Mutating an antibody Fv against a bacterial biotin ligase

The target is biotin--[biotin carboxyl-carrier protein] ligase from Rhodobacterales, or possibly one domain of it: MGNFYGTLSLPCNDPETASLRSFVAVLAVDDALRAVMGDGPKLALKWPNDVLLNGGKVAGILLESLVVKGQMWGVAVGIGVNLIAAPDMTQVEDGAVYPVSVKVESGVDVTPDGFLKHLAPAFAQWDRQLTTYGFAPIRTAWLARAARLGETITARLPNENVTGRFDTVDENGYLVLNTAKGPRNIAAADVFF

The starting binder is an antibody Fv: VH: QVQLVQSGAEVKKPGASVKVSCKGSGYTFTFLLIHWVRQAPGQRLEWIGEIHLVIGASRYNQKFKGRVTLTVDISASTAYMELSSLRSEDTAVYYCARDFGPFFGPDIWGQGTLVTVSS VL: DVVMTQSPLSLPVTPGEPASISCRSSQSVLEYDFFDELNWYLQKPGQSPQLLIYGVSILASGVPDRFSGSGSGTDFTLKISRVEAEDVGVYYCMQSGHTPYTFGQGTKVEIK

Predicted starting complex, target first:
Amino acid sequence: MGNFYGTLSLPCNDPETASLRSFVAVLAVDDALRAVMGDGPKLALKWPNDVLLNGGKVAGILLESLVVKGQMWGVAVGIGVNLIAAPDMTQVEDGAVYPVSVKVESGVDVTPDGFLKHLAPAFAQWDRQLTTYGFAPIRTAWLARAARLGETITARLPNENVTGRFDTVDENGYLVLNTAKGPRNIAAADVFF
Amino acid sequence: QVQLVQSGAEVKKPGASVKVSCKGSGYTFTFLLIHWVRQAPGQRLEWIGEIHLVIGASRYNQKFKGRVTLTVDISASTAYMELSSLRSEDTAVYYCARDFGPFFGPDIWGQGTLVTVSS
Amino acid sequence: DVVMTQSPLSLPVTPGEPASISCRSSQSVLEYDFFDELNWYLQKPGQSPQLLIYGVSILASGVPDRFSGSGSGTDFTLKISRVEAEDVGVYYCMQSGHTPYTFGQGTKVEIK
């Protein structure tokens, strides 16, 4: 296949901080992609768990709680990066950001092992910042790389769509949209540009 | 082209304080850590502490906690280390160093500042 | 504190020959089952330390490929495949897995 797929298990006994690991993961992927491609291609982060390359989805993060006897002891961080090939559009949900690959968008060939050499230290560095200093440095770095910050976007929730100016991500990692009715903090949604 | 330039050598008496500056150039002085490390004559390198430039929080080697204060002036692209209640054992070259890119300790070091404490 | 112990402390070398420096930590510096928090620095005479290797084996930018690092857990090695005159100085290992960060004693490499 040639694409990167990896899962990392981390100790964590606090569900609230486990969800923040998606922010750690996308920052690490962003750093690793810059290391292999250079600064020419445009990278941005789409809340909550996507990495965009030239506007298309190049990577995604999936978190799973690790529970033993009803108690959380960790979180599994699944990381997928389209190094060589992107999924066919017929394999993605309608309305999703179209998938892209590093090879097609940048011309760079990198193996999964070559990518991991950059990803591993980047992940360790960001995760140590989270565990040492809390979410603030992660949040600040994420916002500096955020797609469409300050622009109007739509978040699709199960029972409604919320449209507003993308103002920030709060201290819990929630999307903050400024709507006609005031600010809304959104924990989970599909985001449409 | 990334550089950290430190203030010049200092001679101090026991009980005084010293403040060493570390000015960065060649990139944005944000989104990284600044470490401080010293080297006494004939001894190994010794980590003093670090300051996070985004949140202004510091961590100190407990050996120095209570005598050292790390600060930063983002607008001047300058970090500072102040060490108080100086003793002759504090005679050393003091380095600042950034921590940038994939995590590890210091990667780019200043030129060092000799602080001599003598009666 | 984690104690870092280097061997040898003095290493006279002949240009063109290999050199090897050992570093042991008093406890593991392994994070995430795959990443040891271990760096190598060179302090050339009259200069500040410079990063050679981070994460055990990853060469810093601009560092020649005659340098390599290996090891895991508590035992680490820096190798120079063919020593050059510009490689003289004091080599330090450093761990950043545990606070305070700690350095080895240094290994002085000099031309015979």

HC and LC mark residues of the binder's heavy and light chains, each numbered sequentially rather than by an antibody scheme. All structures and binding outcomes here are computer predictions, not measurements.

The site is mostly helical. In the starting model, the second heavy-chain loop gathers around target Y133 and P137. Aromatic side chains from the first light-chain loop cover target A120, P121 and A124 and reach the strand residues L8 and L10. Between these patches, target R128 meets both chains. Each variant is built on the template, meaning the best design so far, beginning with the starting Fv.

Following HC L33W and HC I55L, the binder is predicted to bind the target far more weakly. In the template, HC L33 in the first loop grazes target Y133, while HC I55 in the second rests against it. The variant has no reliable placement on the target. A bulky tryptophan or a differently branched leucine could disturb the fit around that tyrosine, but their effects cannot be separated. Neither is kept.

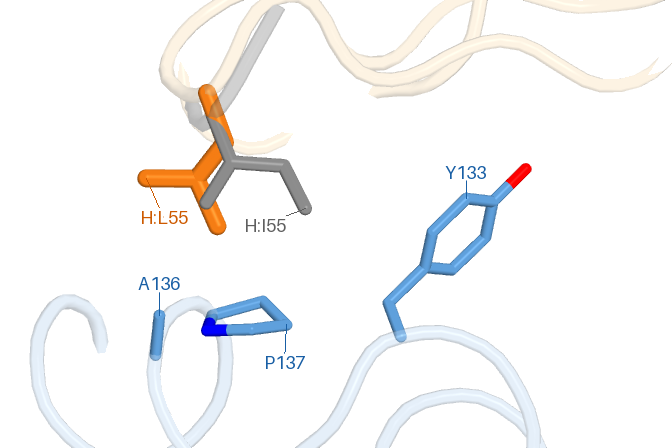
HC I55L near target Y133, A136 and P137, overlaid on the template's pose, with the old side chain gray, the new one orange and target residues blue. Each close-up shows one of several predicted models, with close polar atoms joined by dashes; the text follows the consensus of the predictions, so the two can differ.

Binding-wise, the HC P102F plus LC F34M variant is predicted to be severely impaired. HC P102, in the third loop, only brushes target Q125, whereas LC F34 lies against target L8 and A120. The model finds no convincing arrangement afterward. Losing proline may loosen the loop, and methionine lacks the flat face of a ring. The template stands.

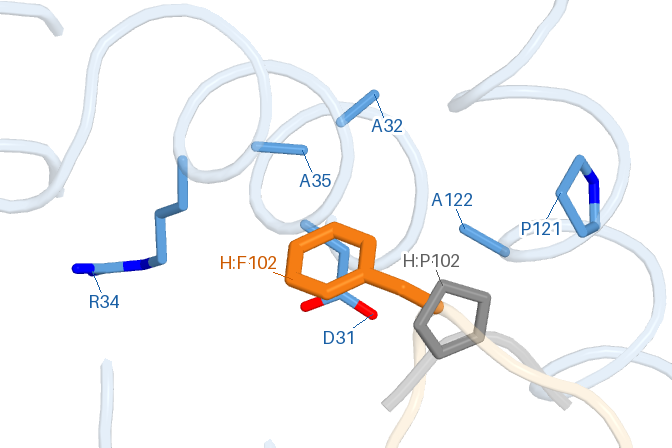
HC P102F, shown with target D31, R34, P121 and A122.

Pairing HC H52F with HC F103H is a large predicted loss for binding. HC H52 hydrogen bonds to target Q129 and sits against Y133 and P137, while HC F103 leans on target R128. The new contacts are uncertain, but a phenylalanine side chain cannot make histidine's hydrogen bond, which may contribute. Both mutations are dropped.

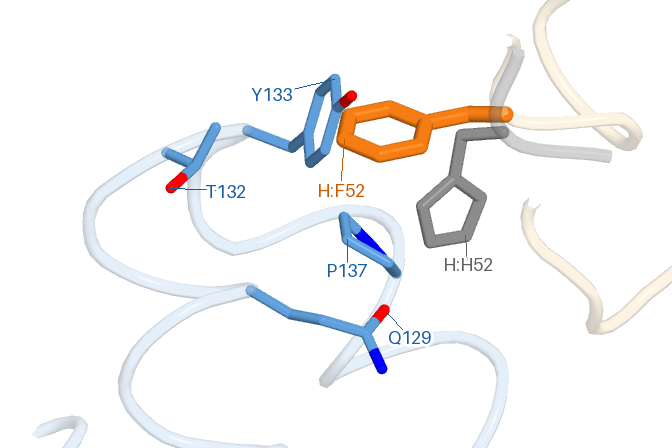
HC H52F overlaid on the template's pose, among target Q129, T132, Y133 and P137.

With HC I55W, the modelled affinity of the binder for the target falls sharply. Isoleucine's contact with target Y133 gives way to a complex the model cannot settle. Both side chains are hydrophobic, so tryptophan's size or shape is the likely difficulty. Isoleucine stays.

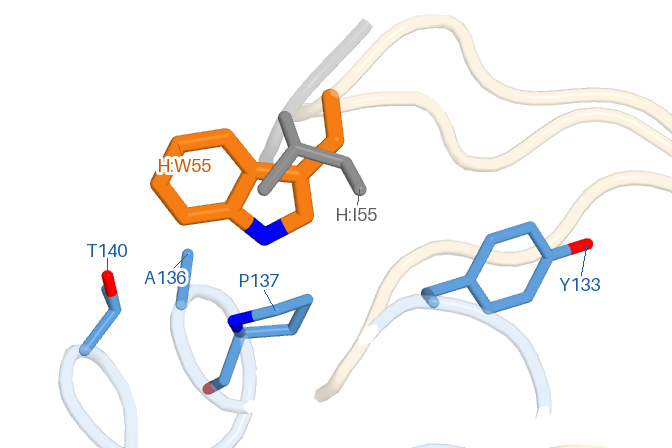
HC I55W beside target Y133, A136, P137 and T140.

Relative to the template, HC P102E with HC F103V makes the Fv a roughly equivalent binder in the prediction. Where proline skimmed target Q125, glutamate hydrogen bonds to target H118 and presses against it, P121 and A122. Valine gives up phenylalanine's contact with target R128 and finds no steady partner. Meanwhile HC F104 picks up target R128, and LC I58 reaches target K117. Gains and losses appear to cancel, and the pair is not carried forward.

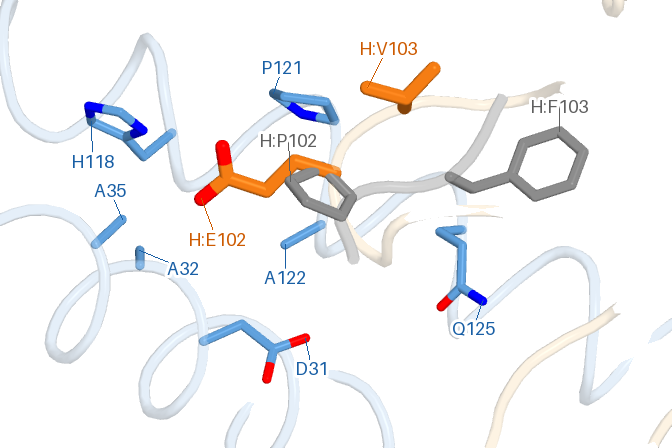
HC P102E and HC F103V with target residues including H118, P121, A122 and Q125.

Following LC Y32F, the binder is expected to bind much more weakly. This first-loop tyrosine touches target L10, A124 and D127 and hydrogen bonds to the aspartate. Phenylalanine removes only the hydroxyl, yet no dependable binding geometry remains. That suggests the polar link to target D127 matters in this template, which keeps its tyrosine.

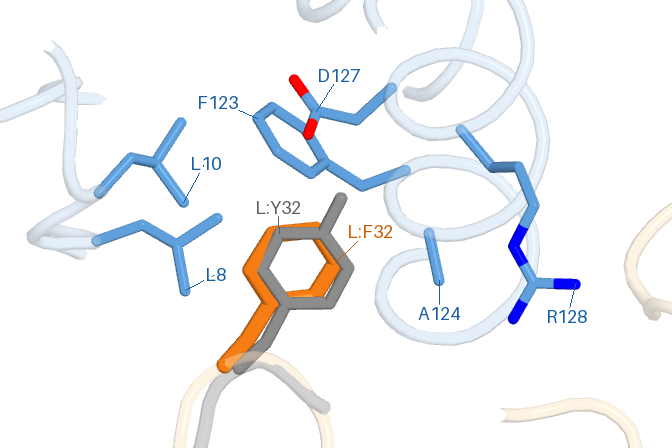
LC Y32F near target L10, A124, D127 and R128.

In binding terms, the LC F34Y variant is predicted to be impaired. The original ring lies on target L8 and A120, both nonpolar, and the tyrosine version cannot be placed with confidence. An added hydroxyl may be costly to bury there without a hydrogen-bonding partner. Phenylalanine is retained.

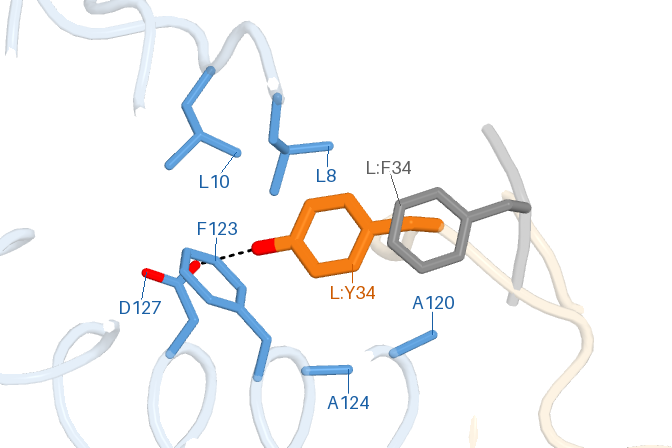
LC F34Y with target L8, L10, A120 and F123.

LC F35I together with LC S96D is a heavy loss for computed binding. LC F35 covers target P121 and A124, and LC S96, in the third loop, hydrogen bonds through its backbone to target R128. No trustworthy pose emerges for the variant. Isoleucine may cover the helix less well, or aspartate may disturb the loop despite the attractive arginine nearby. The template is unchanged.

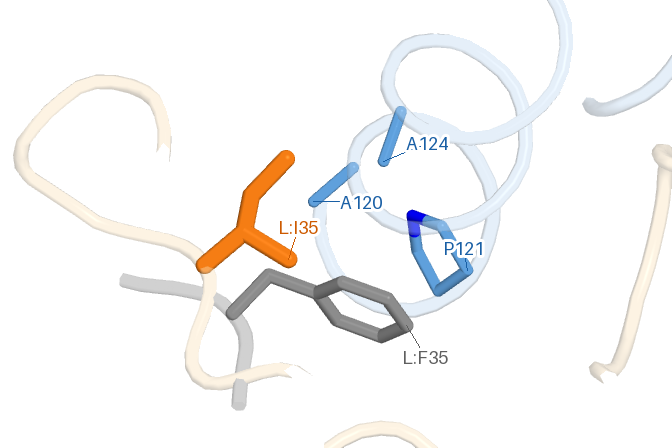
LC F35I beside target A120, P121 and A124.

With LC E37Q and LC Y101D, predicted affinity falls. Both original residues hold target R128, LC E37 by a salt bridge and LC Y101 by a hydrogen bond. The neutral glutamine only grazes target A124 and R128, and the short aspartate makes no lasting contact. Moving the negative charge from the first loop to the third apparently fails to preserve the grip on the arginine, and the pair is discarded.

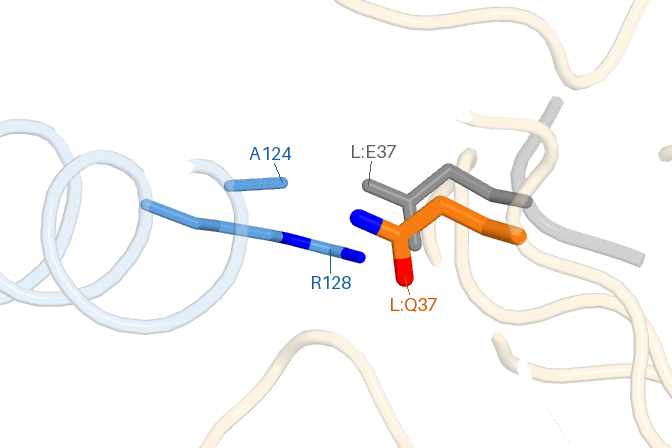
LC E37Q with target A124 and R128.

Compared with the template, HC P102I plus LC I58A makes the Fv a much poorer predicted binder. The proline lightly touches target Q125, and LC I58, in the second loop, rests on target P121. Where their replacements sit is unclear. Alanine offers less hydrophobic surface, and a branched isoleucine could reshape the heavy-chain loop, although the earlier glutamate variant suggests proline is not indispensable. Neither mutation is adopted.

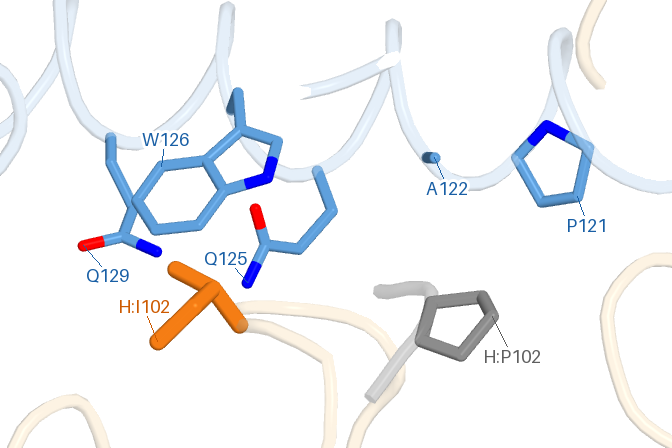
HC P102I overlaid on the template's pose, near target P121, A122, Q125, W126 and Q129.

Following HC I55D and LC Y101W, the Fv is modelled as binding far more weakly. The first puts a charge where isoleucine lay against target Y133. The second replaces the tyrosine bonded to target R128 with a larger ring lacking the hydroxyl. Either could be harmful, and the uncertain structure does not tell them apart. Both are left behind.

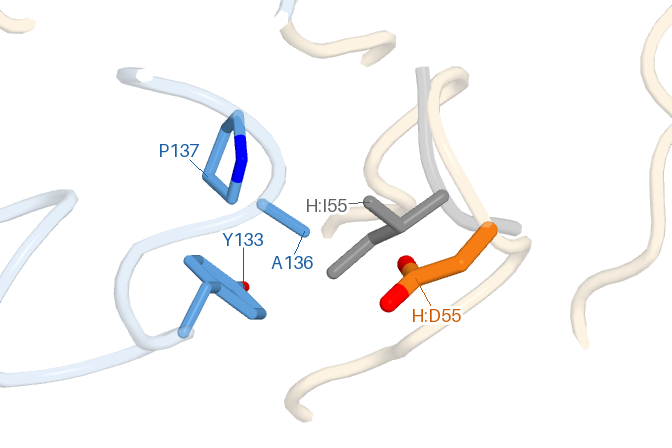
HC I55D near target Y133, A136 and P137.

Binding-wise, the variant with LC Y101D alone is impaired in the prediction. The tyrosine that hydrogen bonds to target R128 is gone, and the model reaches no firm pose. Aspartate complements arginine's charge but may be too short to reach it from here. This mutation therefore carries a cost even without LC E37Q, and it is not kept.

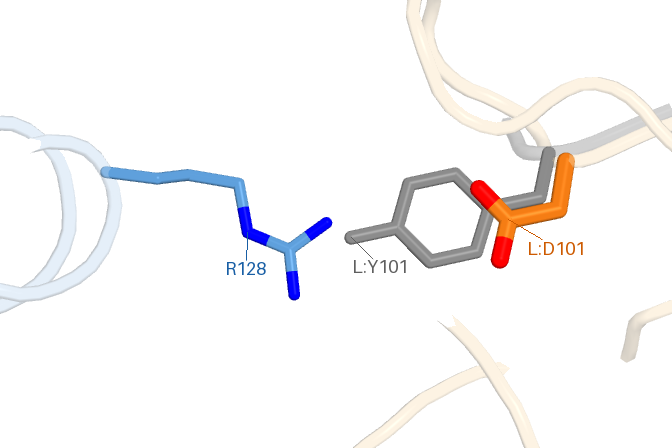
LC Y101D and target R128.

Combining HC L33D with HC E50D is a major loss for predicted binding. HC L33 skims target Y133, and HC E50, in the second loop, hydrogen bonds to it. The variant's contacts cannot be read reliably. Shortening the glutamate may break that bond, while a second acid nearby could add repulsion. The starting Fv remains the template.

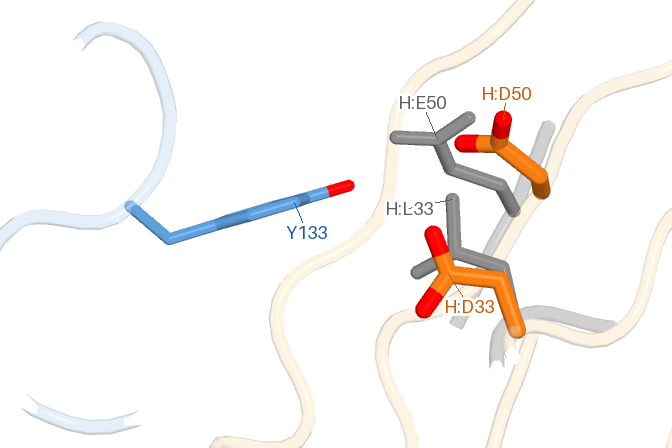
HC E50D and HC L33D around target Y133.

With HC H52Q, the predicted affinity rises greatly. Like histidine, glutamine hydrogen bonds to target Q129 and lies against Y133 and P137. Elsewhere, HC P102 gains contact with target A122, LC I58 shifts from target P121 to K117, and HC R59 leaves target Y133. These small changes do not explain so large an effect, though a flexible amide may make the same bond with better geometry. This variant becomes the template.

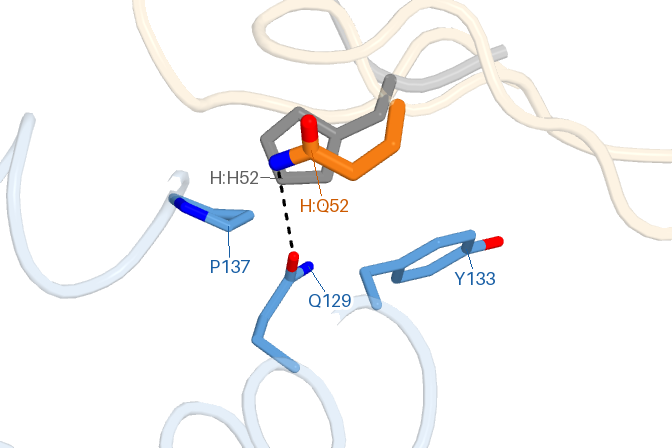
HC H52Q among target Q129, Y133 and P137.

Relative to that template, HC D99S with LC E31Y makes the Fv a better predicted binder. HC D99, in the third loop, hydrogen bonds to target Q125, whereas serine has no stable contact. In the first light-chain loop, LC E31 trades its salt bridge with target R128 for a ring lying across target A124, D127 and R128, with hydrogen bonds to D127 and the R128 backbone.

Around them, HC F104 gains a backbone hydrogen bond to target Q125 and contact with Q129, and HC R59 returns to target Y133. HC P102 lets go of target A122, and LC Y32 of target A124. The tyrosine's mix of packing and polar bonds is a plausible contributor, but neither mutation is tested alone. Both are carried forward.

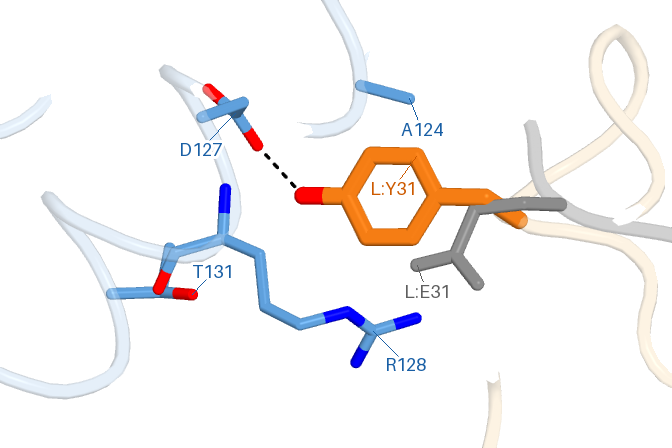
LC E31Y with target A124, D127, R128 and T131.

The best design overall carries HC H52Q, HC D99S and LC E31Y. Its interface is confidently modelled, and it is predicted to bind far better than the starting Fv.

Its sequence is: VH: QVQLVQSGAEVKKPGASVKVSCKGSGYTFTFLLIHWVRQAPGQRLEWIGEIQLVIGASRYNQKFKGRVTLTVDISASTAYMELSSLRSEDTAVYYCARSFGPFFGPDIWGQGTLVTVSS VL: DVVMTQSPLSLPVTPGEPASISCRSSQSVLYYDFFDELNWYLQKPGQSPQLLIYGVSILASGVPDRFSGSGSGTDFTLKISRVEAEDVGVYYCMQSGHTPYTFGQGTKVEIK

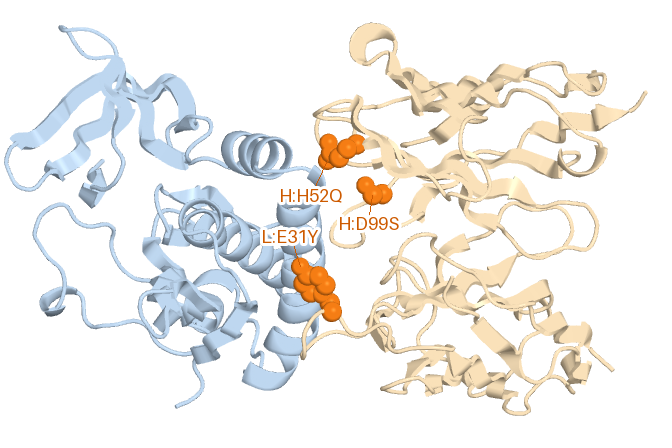
The whole final complex, with the target pale blue, the binder pale orange and side chains that differ from the start as orange spheres.

Around target Q129, Y133 and P137, the predictions favor polar partners set among modestly sized hydrophobic residues: glutamine at HC 52 and glutamate at HC 50, beside HC L33, V54 and I55. Tryptophan at HC 55 is best avoided. The other replacements tried at HC 33, 50 and 55 also look unfavorable, though they appear only in pairs. Nearby, HC F104 spans target Q125, W126 and Q129.

On the light chain, the predictions favor aromatic rings matched to their surroundings. Tyrosines suit LC 31 and 32 near target D127, with the former tested only alongside serine at HC 99. Phenylalanines suit LC 34 and 35, over the nonpolar surface of target L8, A120, P121 and A124. Near target R128, the preferred design keeps the LC E37 salt bridge and tyrosine rather than aspartate at LC 101. The models argue against removing the hydroxyl at LC 32, adding one at LC 34, or introducing an acid simply because an arginine is close.